# Side-chain preferences of a nanobody against a DUF1870 protein

The binding site on the DUF1870 domain-containing protein from Enterobacterales posed a problem of mixed chemistry. It was a helical surface on which leucine, isoleucine and methionine lay among polar and charged residues. A binder to such a surface has to cover the hydrophobic groups without depriving the polar ones of hydrogen-bond partners.

Target sequence: MNNFELKQLRKLLFLSPSEAAEEIGNVETRTWQRWEKGERAIPLDVISKIQMLALTRQERLSVEPDSNDYNYQYIELFDDFINVSGVKSIVKWRLAQSVAAQLLLERESEAWRMEEIIQDEG

Starting nanobody (VHH) sequence: QGQLVESGGGLVQPGGSLRLSCADAGDLRGVFFMAWYRQAPGKERELVARIFFNGLTDYADFVKGRFTISRDNAKSTLYLQMNSLKPEDTAMYYCARQTLEDWDRGILYWGQGTRVTVSA

Predicted structure:
Amino acid sequence: MNNFELKQLRKLLFLSPSEAAEEIGNVETRTWQRWEKGERAIPLDVISKIQMLALTRQERLSVEPDSNDYNYQYIELFDDFINVSGVKSIVKWRLAQSVAAQLLLERESEAWRMEEIIQDEG
Amino acid sequence: QGQLVESGGGLVQPGGSLRLSCADAGDLRGVFFMAWYRQAPGKERELVARIFFNGLTDYADFVKGRFTISRDNAKSTLYLQMNSLKPEDTAMYYCARQTLEDWDRGILYWGQGTRVTVSA
């Protein structure tokens, strides 16, 4: 894994540099930014953690949605994510956002558009 | 999860070699890494070497060049080849694993340990 790949995987997982530095790297943001610039070698545990998260994202996207999955919400606020899920993890929150964003693209079927229009207008 | 069972420890002369084995009776799916740790009397456990799910290996500075970690997935067995042993390598050696579900918590599952003694 090179510095370019590290940066793109972080962005795919919806993590800011400061969030990735704290949650994946256990380092200062400046240190993480030096890895992404190619100024320092990326530690093997960091490479392995971000690859595992990217594989987890792929796994969640490969499951066919059912009616409950079609209502995946992009939860904008971390506190709301904690309240809904009971999970206090920035990485899990951002992973859920990244999955939800992709699933929104898959909700372009006519059924989804019609359901959205009808709700609570009455 | 199964239990981790270490073997291959013993008494060896300085400059000698040992090969430690760790049988993992559990399912290997979801393993983030497997590792060897050691603990000398009166000291904290310390990482010796680890091997990640993607095949990457990581060694403590004090053992680089002398020890080699490897994994046989077909046999569900972790190895530590220890060469050029020194008296300061005398310790209890533990096999450990971290699974995918616990990777963000740092929780490790430990074996019972195998004793390595290096003395003239």
């Amino acid at each position: 894994m090179n510095n370019f790949e590290l940066k793109q995987l972080r962005k795919l997982l919806f993590l800011s540099p400061s969030e990735a530095a704290e949650e994946i790297g256990n380092v200062e943001t400046r240190t993480w930014q030096r890895w992404e610039k190619g100024e320092r070698a990326i530690p093997l545990d960091v490479i392995s953690k971000i690859q595992m998260l990217a594989l987890t994202r792929q796994e969640r996207l490969s499951v066919e949605p059912d009616s409950n999955d079609y209502n995946y919400q992009y939860i904008e606020l971390f506190d709301d994510f904690i309240n809904v899920s009971g999970v206090k993890s920035i990485v899990k929150w951002r992973l859920a956002q990244s999955v939800a964003a992709q699933l929104l693209l898959e909700r372009e079927s006519e059924a989804w558009r019609m359901e959205e229009i009808i709700q609570d207008e009455g | 999860q199964g239990q981790l069972v270490e073997s291959g420890g013993g008494l060896v002369q300085p400059g000698g070699s040992l090969r430690l084995s760790c049988a993992d009776a559990g399912d290997l799916r979801g393993v983030f890494f497997m590792a060897w740790y050691r603990q000398a009397p009166g000291k904290e456990r310390e990482l010796v070497a680890r091997i990640f799910f993607n095949g990457l290996t990581d060694y403590a500075d004090f053992v680089k060049g002398r020890f080699t970690i490897s994994r046989d997935n077909a046999k569900s067995t972790l190895y530590l080849q220890m060469n050029s042993l020194k008296p300061e390598d005398t310790a209890m050696y533990y096999c450990a694993r971290q699974t995918l579900e616990d990777w963000d918590r740092g929780i490790l599952y430990w074996g019972q340990g195998t004793r390595v003694t290096v003395s003239a």

Nanobody variants were ranked in series, each built on and compared with the best design so far, called the current lead. All structures and binding effects were computed and would need confirming by experiment. Numbering is sequential along each chain and follows no antibody scheme.

In the starting model, the nanobody used all three binding loops. F32 in CDR1 lay against target S48, K49 and M52. In CDR2, binder F52, F53, N54, L56 and D58 lined the target helix from L44 to L55. In CDR3, binder L100 met target M52, and binder W103 met target K49, L53 and V91.

## 1. F to M at position 53

The variant with F to M at position 53 was predicted to lose much of its affinity. Binder F53 had covered target S48, Q51, M52 and L55, whereas the methionine variant could not be placed reliably on the target. Methionine is also hydrophobic, which suggested that the broad, rigid ring mattered here. The starting design remained the current lead.

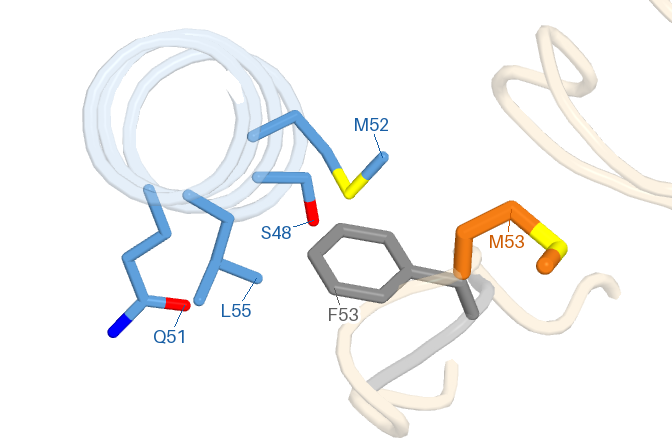
F to M at position 53, with the old side chain in gray, the new one in orange and target S48, Q51, M52 and L55 in blue. Here and below, any dashes link polar atoms that lie close in one sampled model; the text counts only contacts that most of the models share.

## 2. D to Y at position 104

D to Y at position 104 probably made little difference to binding, as modelled. In CDR3, D104 had only grazed target S89, while tyrosine rested against target V91 and K92. Binder L100 also gained target L53 and T56, and binder E101 formed a salt bridge with target K92, but binder L56 lost target I47. The added contacts brought no evident net benefit, and the edit was not kept.

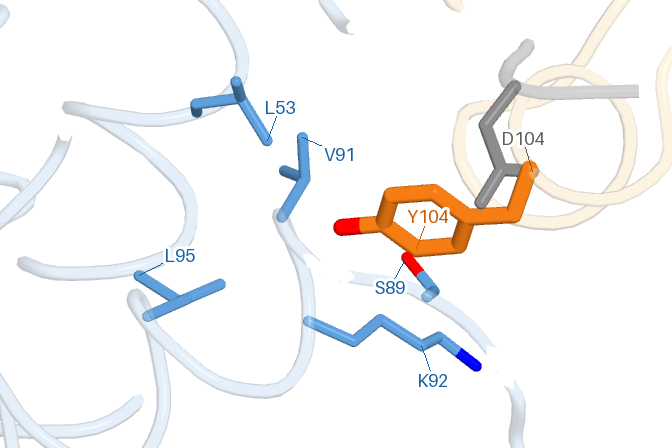
D to Y at position 104, with target L53, S89, V91, K92 and L95.

## 3. F to Y at position 52

Per the model, F to Y at position 52 moved binding upward from the current lead. F52 in CDR2 had touched target L44, D45 and S48, and tyrosine retained D45 and S48. The edit preserved the ring and added a hydroxyl that may have suited these polar neighbours, although no new hydrogen bond appeared to support that reading. Y52 was carried forward.

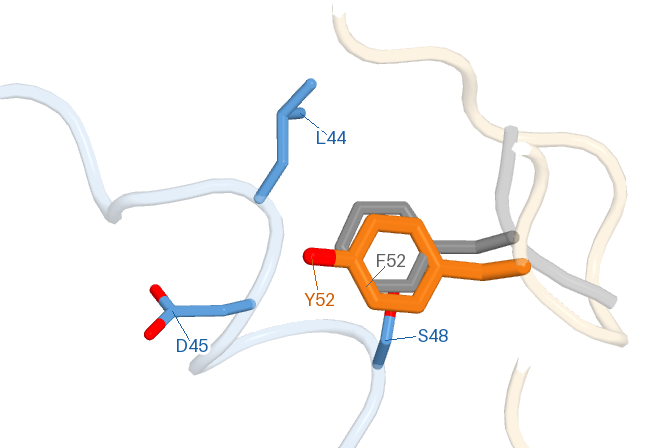
F to Y at position 52, with target L44, D45 and S48.

## 4. F to M at position 53 and N to L at position 54

The variant combining F to M at position 53 with N to L at position 54 was expected to lose affinity sharply. Binder F53 had lain along the target helix while N54 hydrogen-bonded to target S48 and Q51. With both replaced, no dependable complex emerged. A leucine side chain cannot make those bonds, but M53 alone had already fared very poorly, so the cost of L54 could not be separated. Neither edit was kept.

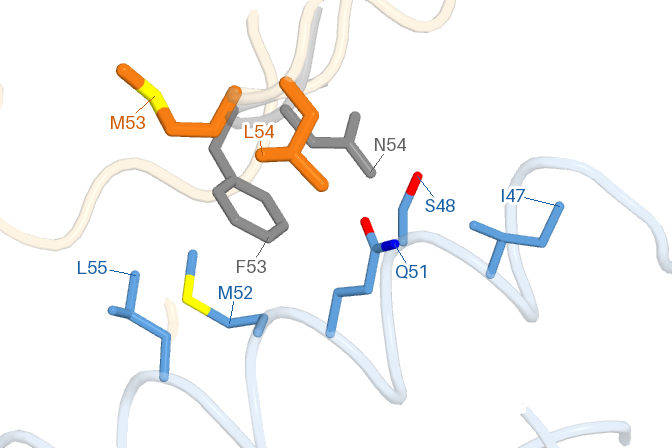
F to M at position 53 and N to L at position 54, laid onto the earlier design's pose, with target I47, S48, Q51, M52 and L55.

## 5. L to E at position 56

L to E at position 56 probably impaired binding, according to the prediction. This CDR2 leucine had rested on target I47, whereas glutamate lay against target L44. Binder Y52 also reached L44, binder E101 gained a backbone hydrogen bond to target K92, and binder D104 hydrogen-bonded to target S89. These gains apparently did not repay the cost of uncovering I47 and placing a charge beside hydrophobic residues. L56 stayed.

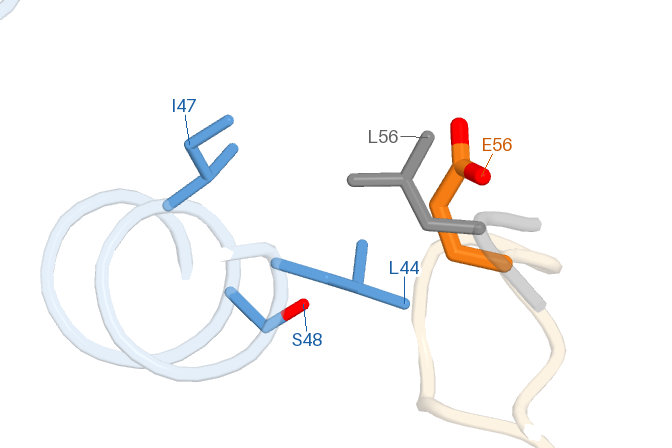
L to E at position 56, with target L44, I47 and S48.

## 6. N to D at position 54

After N to D at position 54, modelled binding fell far below that of the current lead. Binder N54 had hydrogen-bonded to target S48 and Q51, and the variant had no trustworthy bound arrangement. Aspartate has nearly the same shape, but it is charged and lacks the amide's hydrogen-bond donor. Either difference could have made it unsuitable, and N54 was retained.

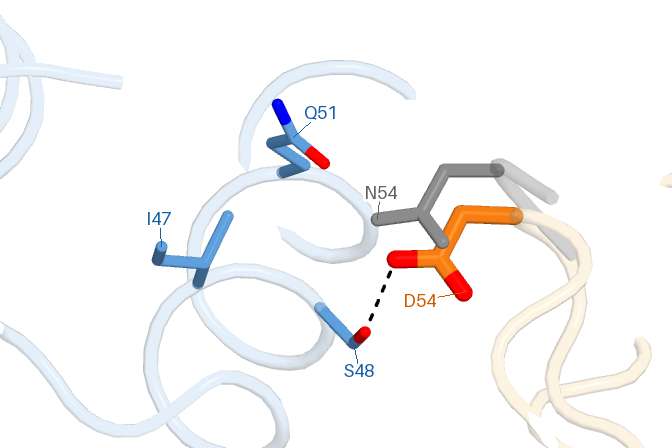
N to D at position 54, with target I47, S48 and Q51.

## 7. L to T at position 56 and D to N at position 58

The variant with L to T at position 56 and D to N at position 58 was predicted to suffer a large loss of affinity. Binder L56 had covered target I47, while D58 only brushed target L44. The variant's placement was too uncertain to assign new contacts. A shorter, more polar residue at position 56 may have left I47 exposed, consistent with step 5, but neither edit was isolated. Both were dropped.

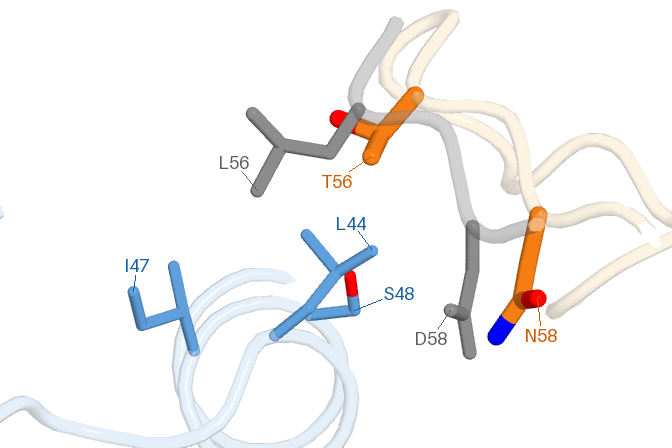
L to T at position 56 and D to N at position 58, with target L44, I47 and S48.

## 8. Y to N at position 52 and D to S at position 58

Y to N at position 52 with D to S at position 58 probably impaired binding severely, as computed. Binder Y52 had lain against target D45 and S48, with D58 at the fringe of target L44, and the variant yielded no reliable complex. Removal of the ring was a plausible cause, although the serine could also have contributed. The current lead was unchanged.

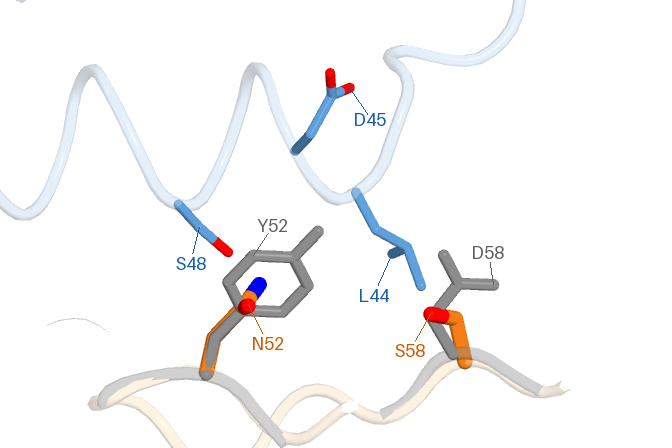
Y to N at position 52 and D to S at position 58, laid onto the earlier design's pose, with target L44, D45 and S48.

## 9. Y to T at position 52

Per the model, Y to T at position 52 moved binding steeply downward. Tyrosine had covered target D45 and S48, but with threonine the nanobody could not be positioned with confidence. Threonine carries a hydroxyl on a much shorter side chain, so a hydroxyl appeared insufficient without the reach and surface of the ring. Y52 stayed.

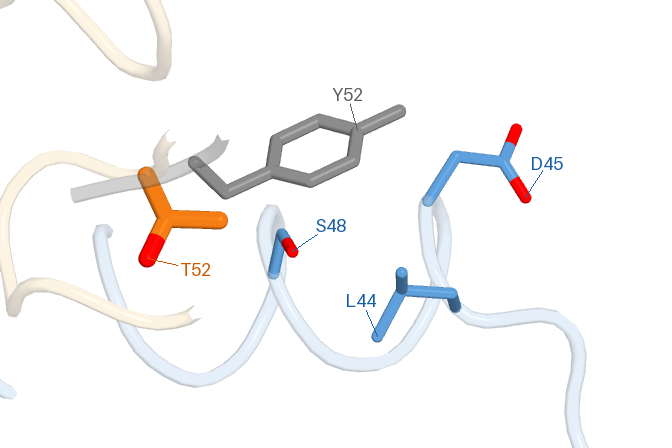
Y to T at position 52, with target L44, D45 and S48.

## 10. M to R at position 34 and T to I at position 57

The variant with M to R at position 34 and T to I at position 57 was predicted to gain affinity. Position 34 in CDR1 had no consistent target contact with either side chain, and position 57 in CDR2 only skimmed target L44 before and after. The contacts did not explain the gain or assign it to either edit. Both were carried forward.

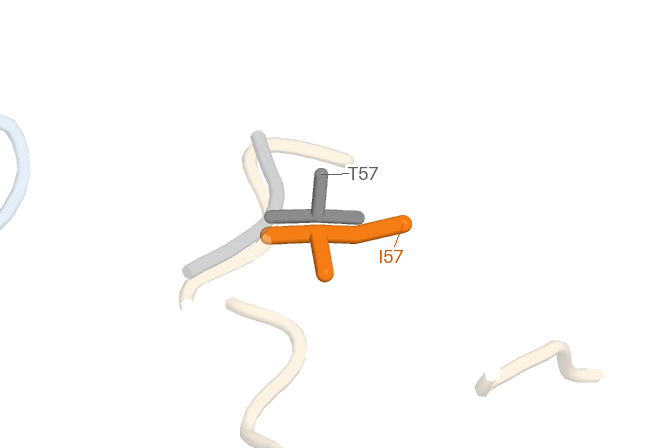
T to I at position 57, with no target residue close enough to be drawn.

## 11. R to M at position 34

R to M at position 34 probably weakened binding, by the model's estimate. Neither residue engaged the target steadily. Because this reversal left binder I57 in place, it isolated a benefit from R34, while the value of I57 remained unsettled. Arginine may have acted indirectly, through loop conformation or overall charge. The current lead kept R34.

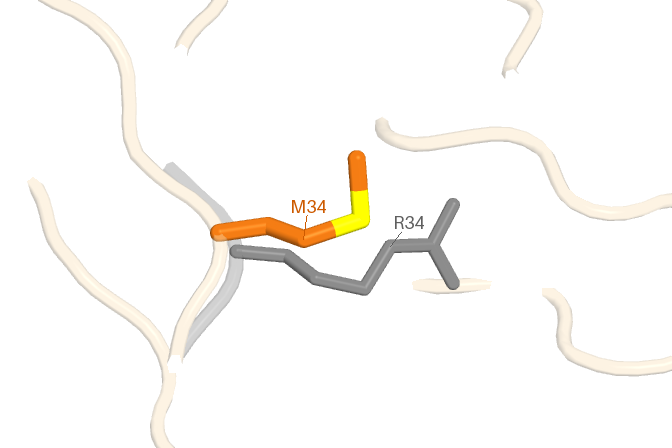
R to M at position 34, with no target residue near enough to be shown.

## 12. F to Q at position 32

With F to Q at position 32, computed binding dropped far below that of the current lead. Binder F32 had touched target S48, K49 and M52. Glutamine kept S48 and K49 but lost M52, and binder N54 lost its hydrogen bond to target S48. Added contacts from binder Y52 to target L44 and binder W103 to target V91 did not compensate. The ring likely covered the methionine better than a polar amide could, and may have helped to align CDR2. F32 was retained.

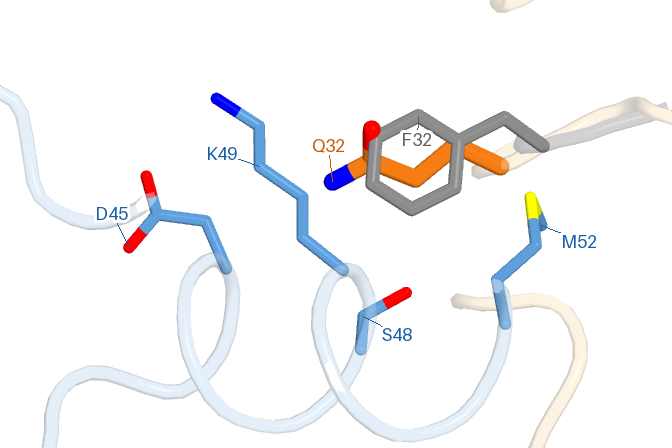
F to Q at position 32, with target D45, S48, K49 and M52.

## 13. Y to N at position 52

The variant with Y to N at position 52 was expected to lose a great deal of affinity. The tyrosine's contacts with target D45 and S48 gave way to a poorly defined complex. Unlike step 8, this step left binder D58 intact, so the asparagine edit alone was enough. Together with the threonine result, it suggested that small polar residues could not replace the ring. Y52 stayed.

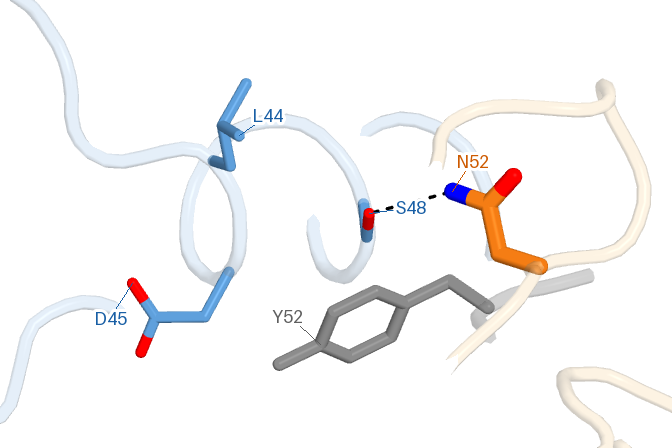
Y to N at position 52, with target L44, D45 and S48.

## 14. L to I at position 100

L to I at position 100 probably left binding about the same, as predicted by the model. In the current lead, this CDR3 leucine touched target M52 and T56, and isoleucine kept only M52. Either aliphatic shape seemed adequate against the methionine, with the T56 contact adding little. The edit was not adopted.

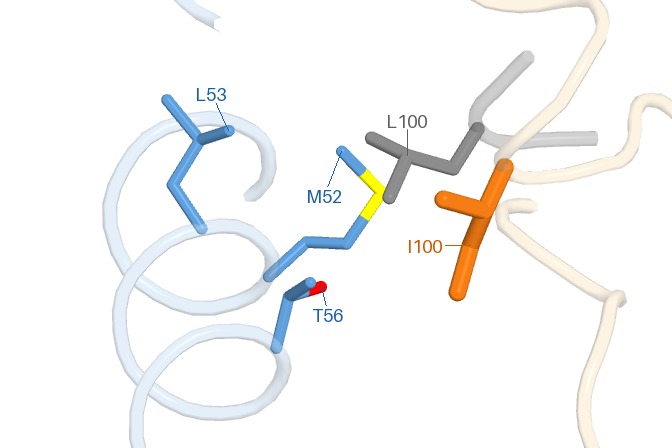
L to I at position 100, with target M52, L53 and T56.

## 15. F to T at position 33

Per the model, F to T at position 33 raised binding above that of the current lead. Neither side chain at this CDR1 position made a lasting target contact, but the interface shifted elsewhere. Binder Y52 gained target L44, binder L100 gained target K49, and binder W103 moved from target K49 and L53 to D45. Removing a bulky ring may have let the loops settle differently, though the evidence was indirect. T33 was carried forward.

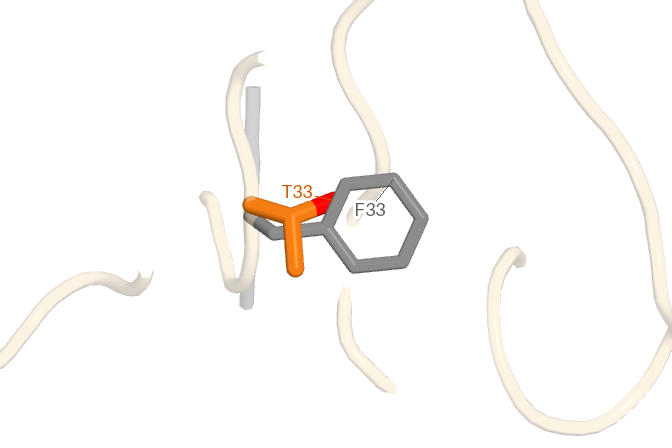
F to T at position 33, with no target residue close enough to be drawn.

## 16. F to L at position 53

The variant with F to L at position 53 was predicted to bind far more weakly. Binder F53 had rested on target S48, Q51 and M52, and the leucine variant gave no credible bound structure. Leucine thus fared as methionine had in step 1, reinforcing the inference that this stretch of helix favored a flat aromatic face over hydrophobicity alone. F53 stayed.

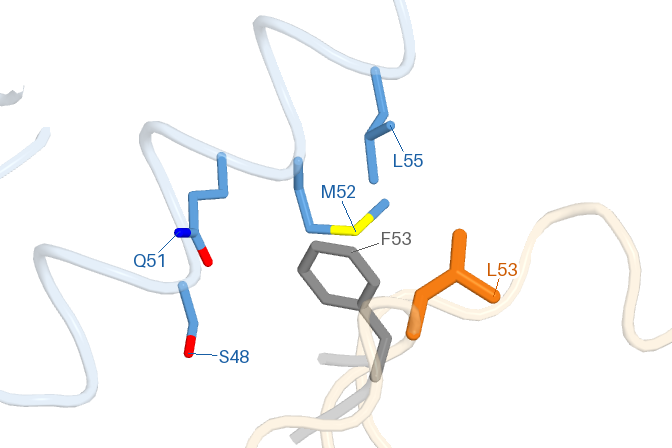
F to L at position 53, with target S48, Q51, M52 and L55.

## 17. E to Y at position 101

E to Y at position 101 probably impaired binding, as modelled. E101 in CDR3 had made only glancing contact with target K92, and tyrosine found no steady partner. Binder W103 shifted from target D45 to K49, L53 and V91, while binder D104 lost the salt bridge to target K49 that it made in the current lead. Removing a negative charge near these lysines may have weakened their attraction for the loop or rearranged it. E101 was retained.

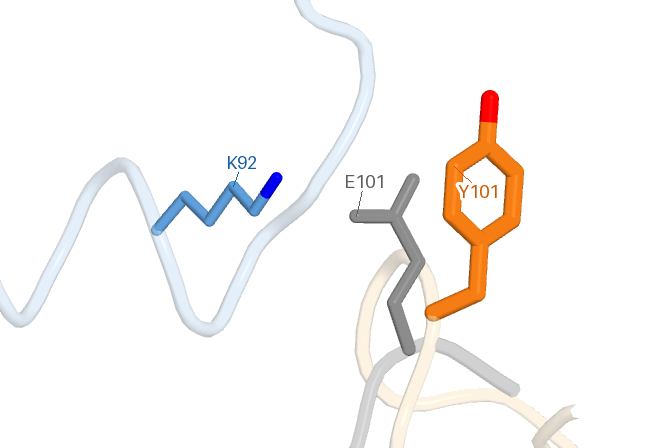
E to Y at position 101, with target K92.

## 18. W to R at position 103

After W to R at position 103, predicted binding moved downward from the current lead. The CDR3 tryptophan had lain against target D45, and arginine formed a salt bridge with the same residue. Charged groups must shed water to pair, so the new bridge may have been worth less than the broad indole surface it replaced. W103 stayed.

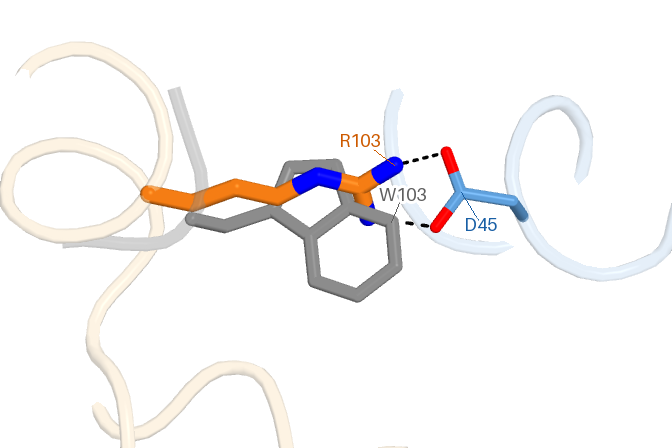
W to R at position 103, with target D45.

## The final design

The best design overall was the variant from step 15, which was predicted to bind far better than the start. It carried F to T at position 33, M to R at position 34, F to Y at position 52 and T to I at position 57, and its interface was modelled with confidence.

Final nanobody sequence: QGQLVESGGGLVQPGGSLRLSCADAGDLRGVFTRAWYRQAPGKERELVARIYFNGLIDYADFVKGRFTISRDNAKSTLYLQMNSLKPEDTAMYYCARQTLEDWDRGILYWGQGTRVTVSA

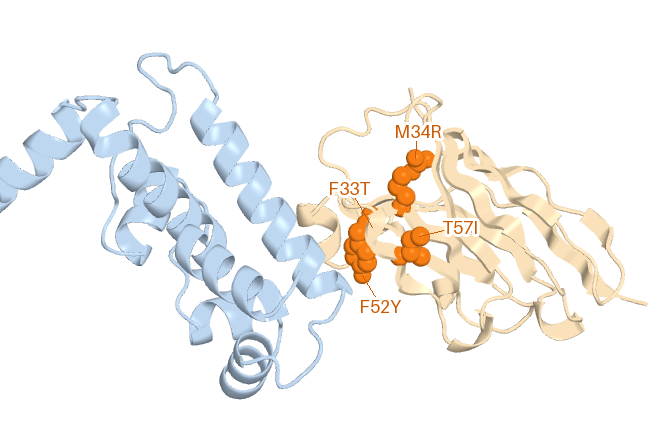
The whole final complex, with the target in pale blue, the binder in pale orange and the side chains that differ from the start as orange spheres.

## What the predictions favored

The predictions favored aromatic rings and a neutral amide gathered around target S48. Binder F32 and F53 each covered that serine and target M52, binder Y52 lay over target L44, D45 and S48, and binder N54 hydrogen-bonded to target S48 and Q51. Tyrosine ranked above phenylalanine at position 52.

Around this core, they favored a hydrophobic residue at binder position 56 against target I47, leucine or isoleucine at position 100 against target M52, and tryptophan over arginine at position 103. Glutamate was preferred to tyrosine at position 101. Binder D104 ended in a salt bridge with target K49, although tyrosine had been tolerated there in the starting design. Binder T33 and R34 both improved predicted binding without steady target contact, so positions beside the interface also deserved attention.

The edits to avoid were those that removed a ring at position 32, 52 or 53, or introduced a negative charge at position 54 or 56. Extra peripheral contacts or a new salt bridge did not by themselves signal a better design. The predictions favored keeping the aromatic and amide core intact while adjusting the residues around it.